# Editing an antibody against a Gp25-like protein

A lysine sits on one strand of the IraD/Gp25-like domain-containing protein from Persephonella hydrogeniphila, and in the starting model three acidic side chains of an antibody Fv gathered around it. Nearby lay several arginines and a helix bearing an exposed tyrosine. Every structure and binding verdict here came from computation, with no experimental data behind it.

Target: MMLKTEFQNLLEDINQSIDVILFTRKGEKIFEPEFGCGIWELLDRGIEQVPVLIASVYDALNKWEKRIRVDKVKINSFEPNTGQVSIEIYYTMRNNNERGIYRGNLS

Starting Fv: VH: EVQLVQSGAEVKKPGDSLKISCKGSGYTFTADGIGWVRQKPGKGLEWMGIIDPDDLETRYSPSSLGQVSISVDKSISTAYLQWSSLKASDTAMYYCARALGRVTIGIGTGEFDYWGQGTLVTVSS VL: QSVLTQPPSVSAAPGQKVTISCSGSNSNIGRYEVSWYQQLPETAPKLLIYENSRRPSGIPDRFSGSKSGTSATLGITGLQTGDEADYYCGTGDYSLAAEVFGTGTKVTVL

Computed backbone of the complex, before any changes:
Amino acid sequence: MMLKTEFQNLLEDINQSIDVILFTRKGEKIFEPEFGCGIWELLDRGIEQVPVLIASVYDALNKWEKRIRVDKVKINSFEPNTGQVSIEIYYTMRNNNERGIYRGNLS
Amino acid sequence: EVQLVQSGAEVKKPGDSLKISCKGSGYTFTADGIGWVRQKPGKGLEWMGIIDPDDLETRYSPSSLGQVSISVDKSISTAYLQWSSLKASDTAMYYCARALGRVTIGIGTGEFDYWGQGTLVTVSS
Amino acid sequence: QSVLTQPPSVSAAPGQKVTISCSGSNSNIGRYEVSWYQQLPETAPKLLIYENSRRPSGIPDRFSGSKSGTSATLGITGLQTGDEADYYCGTGDYSLAAEVFGTGTKVTVL
């Protein structure tokens, strides 16, 4: 049984990892160019189809954050003119089936 | 105990409307998705669509889009599958199933961990 | 038509092993995790395997799942007459933006 303090640290670590994955463009890490999220290239190209944006986020998290199962990627708002995206990630930790939520704003 | 209890068998004629139900109990109804799966006589399982009961986001298979409507009344923990005009080809067993987690529609496999008992719909002239 | 193809039937004697394949593509099995369902005669389907290889509580370990590339496999060892059923694989499909089931496999115990 995990202590509550250790659980909160794990949740924070996972959410920080998600944040890093989502805010890293592929190619940005010189020695690991595949790391990151493909959503930035889609936004640069003006892609507005929400399911396509969601799929790119899912693919990135599925590849780089193995501690979780991604249950839902929700686009709360999308501003086409600026490319700003408000996003929520609902997930389940694979080792203990506990649920978590990441919230972020991509711009 | 998680349970999904569906409404009873229906015998209908082509052109009739119909709304069948799936009541969830033993869990927080808005925490997990509800999918609908049909099985025509002698055939396999066919995914029809899914709804997130919390935000009512709904996804349909290509064959179901425009043919049926999926909805929820969260005050009574009940999902619905509805036709405005039934066809003979709608004769099938219809299952509801819980998709564990706040399912991202169209991306991940919903693991359908609990299933209703099925509602047999017979449409004949 | 289903994008996930399974053999129509397999059979074996009691105590033997059967395997059931589920063939897909990069838009489904190659991208998403696979579940397996058992449908006993005249009953609703039941989850057997999720996340490619994990068993829900109450599913005996003689049921196993695996995935390689764009194919998945369900294994049943120690075959019993109570295992006579239809078996379906299931997963998401990126191109269809939908969940899909395999064509189904009838298991017969000889």

Numbering is sequential along each chain, rather than by an antibody scheme, and binder residues are marked VH or VL. The lysine was target K72, ringed by VH D52, D55 and E57. A script chose the edits, and each variant was compared with the parent sequence, meaning the best design up to that point.

Variant 1. Flag on VH E57I/E111D: a predicted affinity loss. VH E57, in CDR-H2, had formed a salt bridge with target K72, and VH E111, in CDR-H3, another with target R69. Isoleucine cannot pair with a charge, and aspartate has less reach than glutamate, so either bridge may have suffered. The variant could not be placed reliably on the target, and the parent sequence stayed.

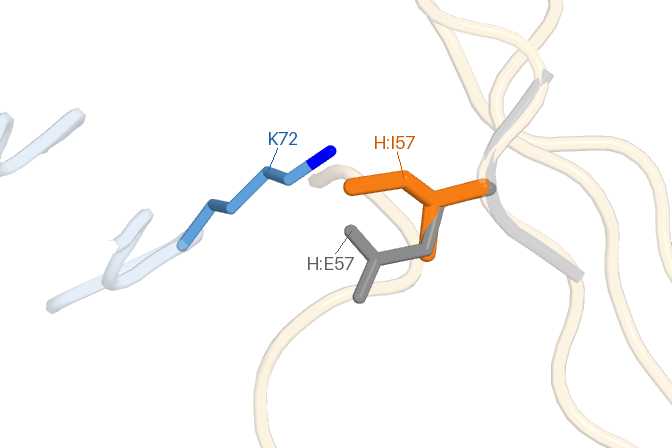
VH E57I laid onto the parent's pose near target K72, with the old side chain gray, the new one orange and the target blue. These views use one predicted model apiece and draw its polar contacts as dashes; the text follows the consensus of the predictions, so the two can differ.

Variant 2. VH A31D/D32H rendered the binder more potent in the prediction. In CDR-H1, A31 had held target R99 through a backbone hydrogen bond while D32 supplied a salt bridge. The new D31 kept the hydrogen bond, lay against the arginine and took over the bridge, leaving H32 only grazing it. Position 31 may be the better place for the acid, though the edits were not separated. Both were carried forward, despite lost contacts from VH D55 to target K74, VH R102 to target Y90 and VH E111 to target R69.

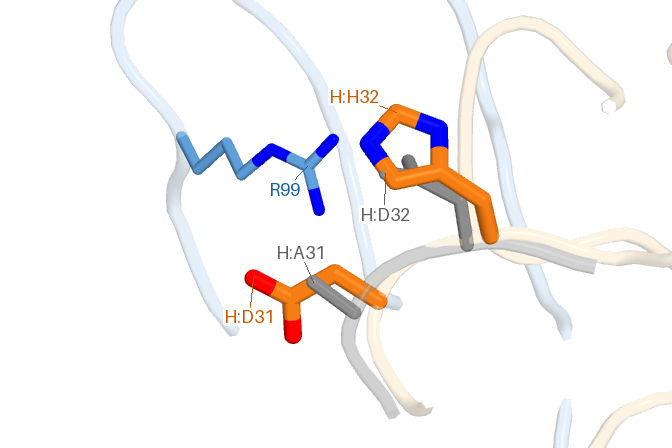
VH A31D/D32H with target R99.

Variant 3. Under VH L100R/R102V/I107F and VL R54K, predicted affinity moved sharply downward. VH L100 had brushed target R69 and R99, where another arginine would probably be repelled. VH R102 had rested against target K72, VH I107 against target Y58, and VL R54 had hydrogen-bonded to the backbone of target R94. Each replacement changed the charge, bulk or reach of a contacting residue, and with no dependable model of the complex, the cause remained open.

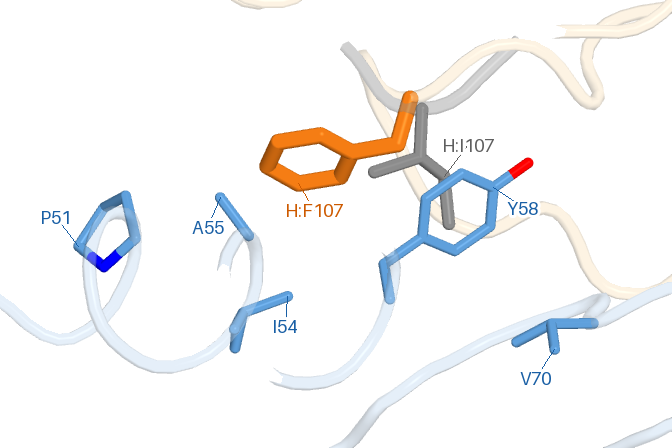
VH I107F among target P51, I54, A55, Y58 and V70.

Variant 4. Flag on VH D31Q/D55E/R102E and VL E51Y: a large predicted affinity loss. VL E51, in CDR-L2, had bridged both target R69 and R94, and VH D31 had bridged target R99, so two useful charges disappeared together. VH D55E lengthened a partner of target K72. VH R102E looked complementary to that lysine, but may have crowded the acids already there. No trustworthy pose emerged to test these readings.

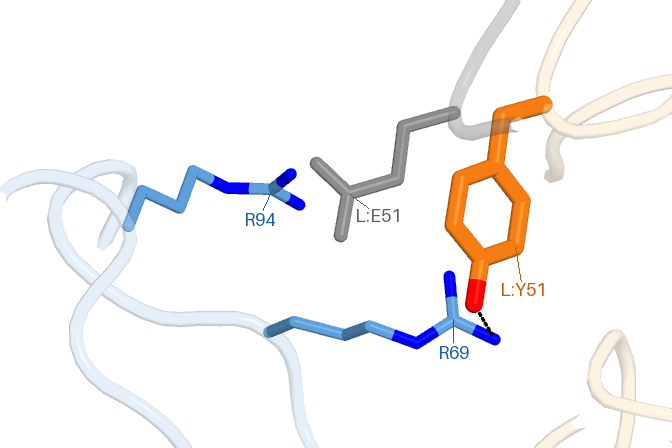
VL E51Y with target R69 and R94.

Variant 5. VH D31E/E57W/G101D and VL R54H rendered the binder much less potent in the model, with no settled pose. Tryptophan at VH 57 removed a charge partner of target K72, while histidine at VL 54 may have fallen short of the target R94 backbone. VH D31E and G101D both offered acids near target R99, but if they helped, it was not enough.

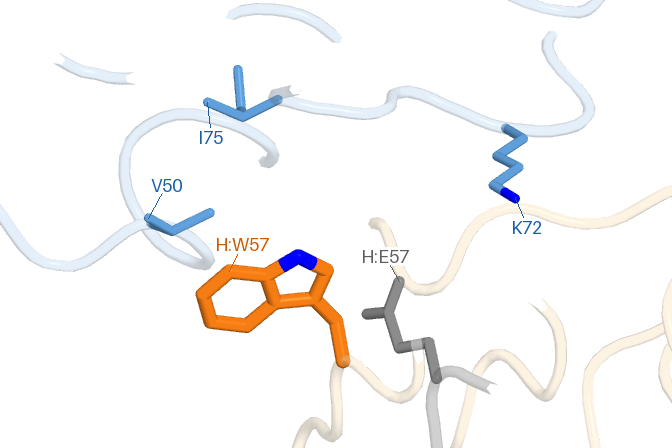
VH E57W near target V50, K72 and I75.

Variant 6. Under VH E111Q and VL E33D/N52D, computed affinity moved upward. VH E111 had no lasting contact by then, and its neutral replacement just reached target R69. VL D33, in CDR-L1, preserved the salt bridge to target R94, while VL 52 made no stable contact before or after. Nearby, VL E51 settled against target R69 and VL R54 gained a hydrogen bond to target N95, suggesting a closer fit of CDR-L2. All three edits joined the parent sequence.

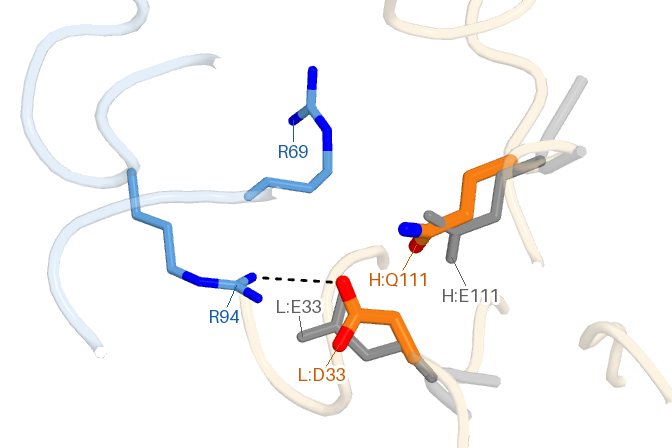
VL E33D and VH E111Q with target R69 and R94.

Variant 7. Flag on VH G110A and VL Y94F: a predicted affinity gain. VL F94, in CDR-L3, covered target A55 as the tyrosine had, and a methyl group has no use for the missing hydroxyl. VH A110 stayed off the target like the glycine, but may have stiffened CDR-H3. In that loop, VH T104 traded its packing against target K72 for hydrogen bonds to the backbone of target D71. VL R31 also gained a backbone hydrogen bond to target N62. Both edits were kept.

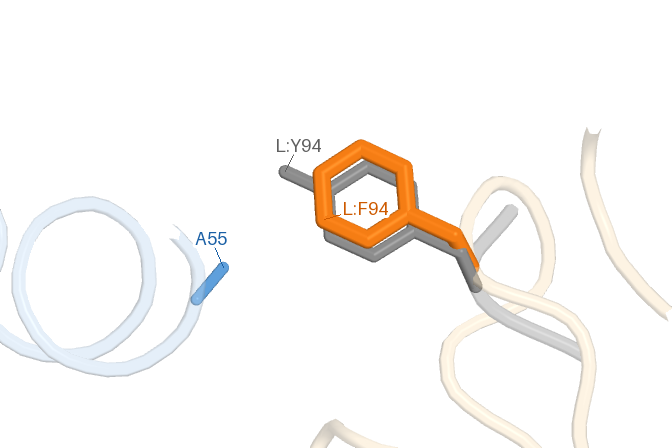
VL Y94F beside target A55.

Variant 8. VH D31G/E57R rendered the binder far less potent, as computed. Glycine removed the side chain lying against target R99, and arginine put a positive charge where a glutamate had paired with target K72. Lost packing and repulsion were both plausible causes, but the modelled placement was too uncertain to show either.

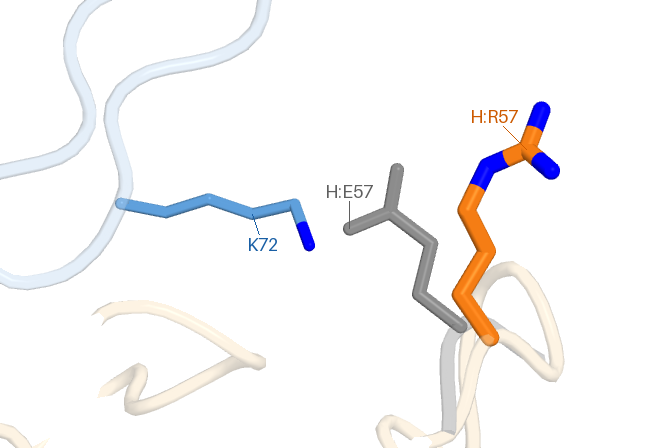
VH E57R laid onto the parent's pose near target K72.

Variant 9. Under VH D31A/R102P/A110G, predicted affinity moved steeply downward, and no convincing complex formed. Two edits restored starting residues, trimming the side chain against target R99 and loosening the non-contacting VH 110. VH R102 had packed against target K72 and Y90 despite the like charges of target K72 and K74. Proline would give up that long side chain and could also distort CDR-H3.

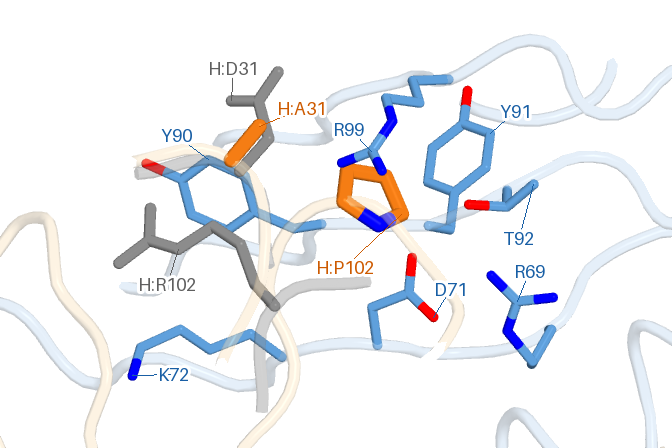
VH R102P/D31A laid onto the parent's pose, with target R69, D71, K72, Y90, Y91, T92 and R99.

Variant 10. Flag on VH T109Q/D113E and VL Y32H/E99P: a modelled affinity gain. VH T109 and VL Y32 had both pressed against target Y58, which their replacements only skimmed. VH 113 and VL 99 had no persistent contacts in either form. VH D31 recovered its salt bridge to target R99, which had lapsed in the parent's model, but the contacts otherwise did little to explain the gain. All four edits were carried forward.

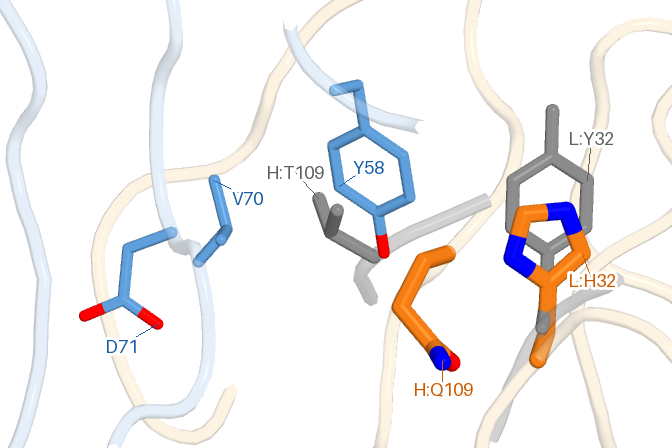
VH T109Q and VL Y32H with target Y58, V70 and D71.

Variant 11. VH L100D and VL E51Q rendered the binder much less potent in the prediction. VH D100 replaced leucine's packing against target R69 with a salt bridge, and added backbone hydrogen bonds to target R69 and R99. VL Q51, however, lost both bridges to target R69 and R94, and VH T104 lost its backbone pairing with target D71. One new bridge apparently could not replace an acid serving two arginines, although burying an aspartate may have had its own cost.

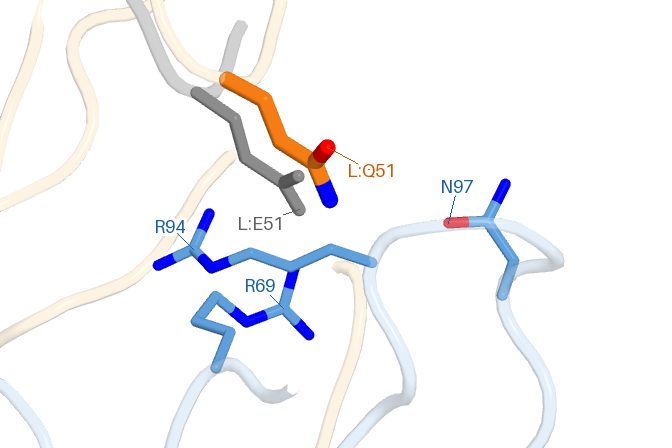
VL E51Q with target R69, R94 and N97.

Variant 12. Under VH D31G/D55W/I107F and VL E51R, expected affinity moved far downward, without a reliable pose. The edits removed acids that had paired with target R99, K72, R69 and R94, and set an arginine facing the last two. Phenylalanine may also have been too bulky where VH I107 had fitted against target A55 and Y58.

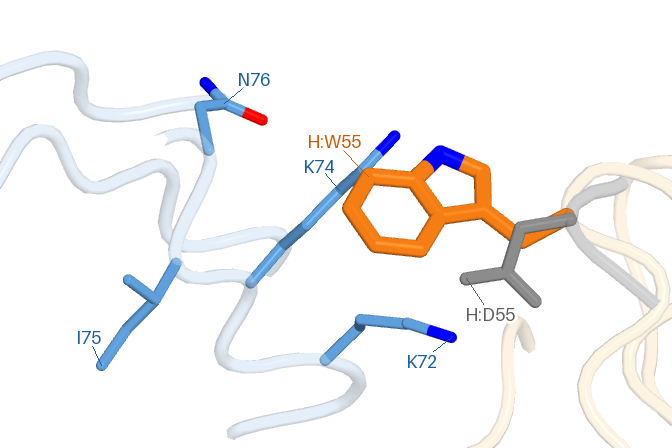
VH D55W laid onto the parent's pose near target K72, K74, I75 and N76.

Variant 13. Flag on VH E57K and VL Y50E: a large predicted affinity loss. VH K57 lost the bridge to target K72 and found no other partner. VL Y50, a framework residue, had only brushed target N97, and the glutamate made no lasting contact. VL R54 exchanged packing against target R94 for hydrogen bonds. The lost bridge fitted the other results at VH 57, though removing a framework aromatic could also have unsettled the loops.

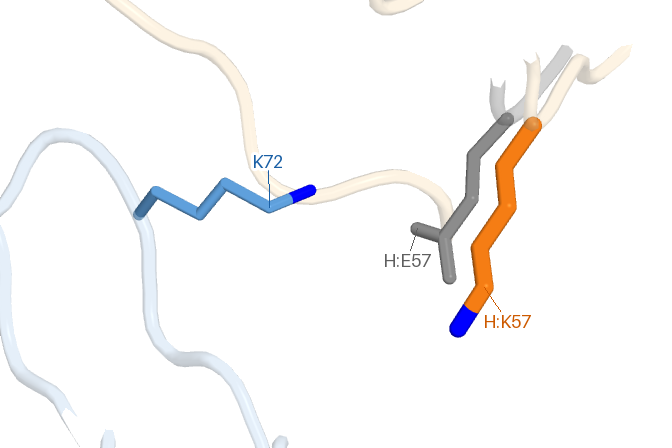
VH E57K with target K72.

Variant 14. VH D31S/V103E rendered the binder far less potent in the model. VH S31 offered target R99 only a backbone hydrogen bond in place of packing and a salt bridge. VH V103 had lightly touched target D71 and K72, and the glutamate put a like charge beside D71. Repulsion there may explain why VH T104 lost a hydrogen bond to that residue's backbone, and VH I107 also came away from target A55.

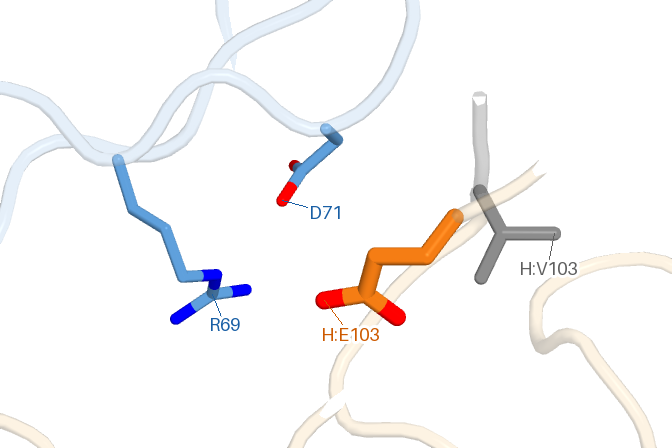
VH V103E near target R69 and D71.

The best design was variant 10, predicted to bind far better than the start, with a confidently modelled interface. It carried VH A31D/D32H/T109Q/G110A/E111Q/D113E and VL Y32H/E33D/N52D/Y94F/E99P.

Final Fv: VH: EVQLVQSGAEVKKPGDSLKISCKGSGYTFTDHGIGWVRQKPGKGLEWMGIIDPDDLETRYSPSSLGQVSISVDKSISTAYLQWSSLKASDTAMYYCARALGRVTIGIGQAQFEYWGQGTLVTVSS VL: QSVLTQPPSVSAAPGQKVTISCSGSNSNIGRHDVSWYQQLPETAPKLLIYEDSRRPSGIPDRFSGSKSGTSATLGITGLQTGDEADYYCGTGDFSLAAPVFGTGTKVTVL

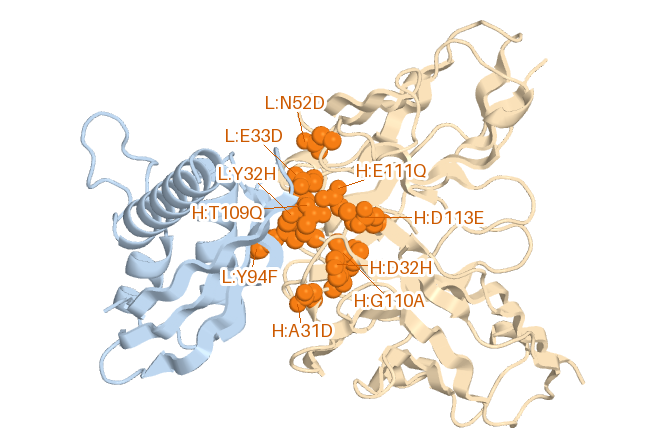
The final complex, with the target pale blue, the binder pale orange and side chains that differ from the start as orange spheres.

What did this target want? The predictions favored well-placed acids against its basic residues: VH D52, D55 and E57 around target K72, VH D31 at target R99 with a hydrogen bond from VH H32, VL E51 between target R69 and R94, and VL D33 at target R94. They also retained modest hydrophobic side chains, with VH L100 on target R69, VH I107 on target A55 and Y58, and VL F94 on target A55. VH T104 hydrogen-bonded to the target's strand backbone, and three long arginines completed the interface: VH R102 on target K72 and Y90, VL R31 bridging target D59, and VL R54 at target R94 and N95.

Since edits always came in groups, the warnings are inferences. The predictions argued against giving up the aspartate at VH 31, neutralizing or reversing VH E57 or VL E51, replacing VH R102, enlarging VH I107 to phenylalanine, and placing an acid beside target D71. Even on this basic surface, added negative charge did not make up for the loss of established pairings.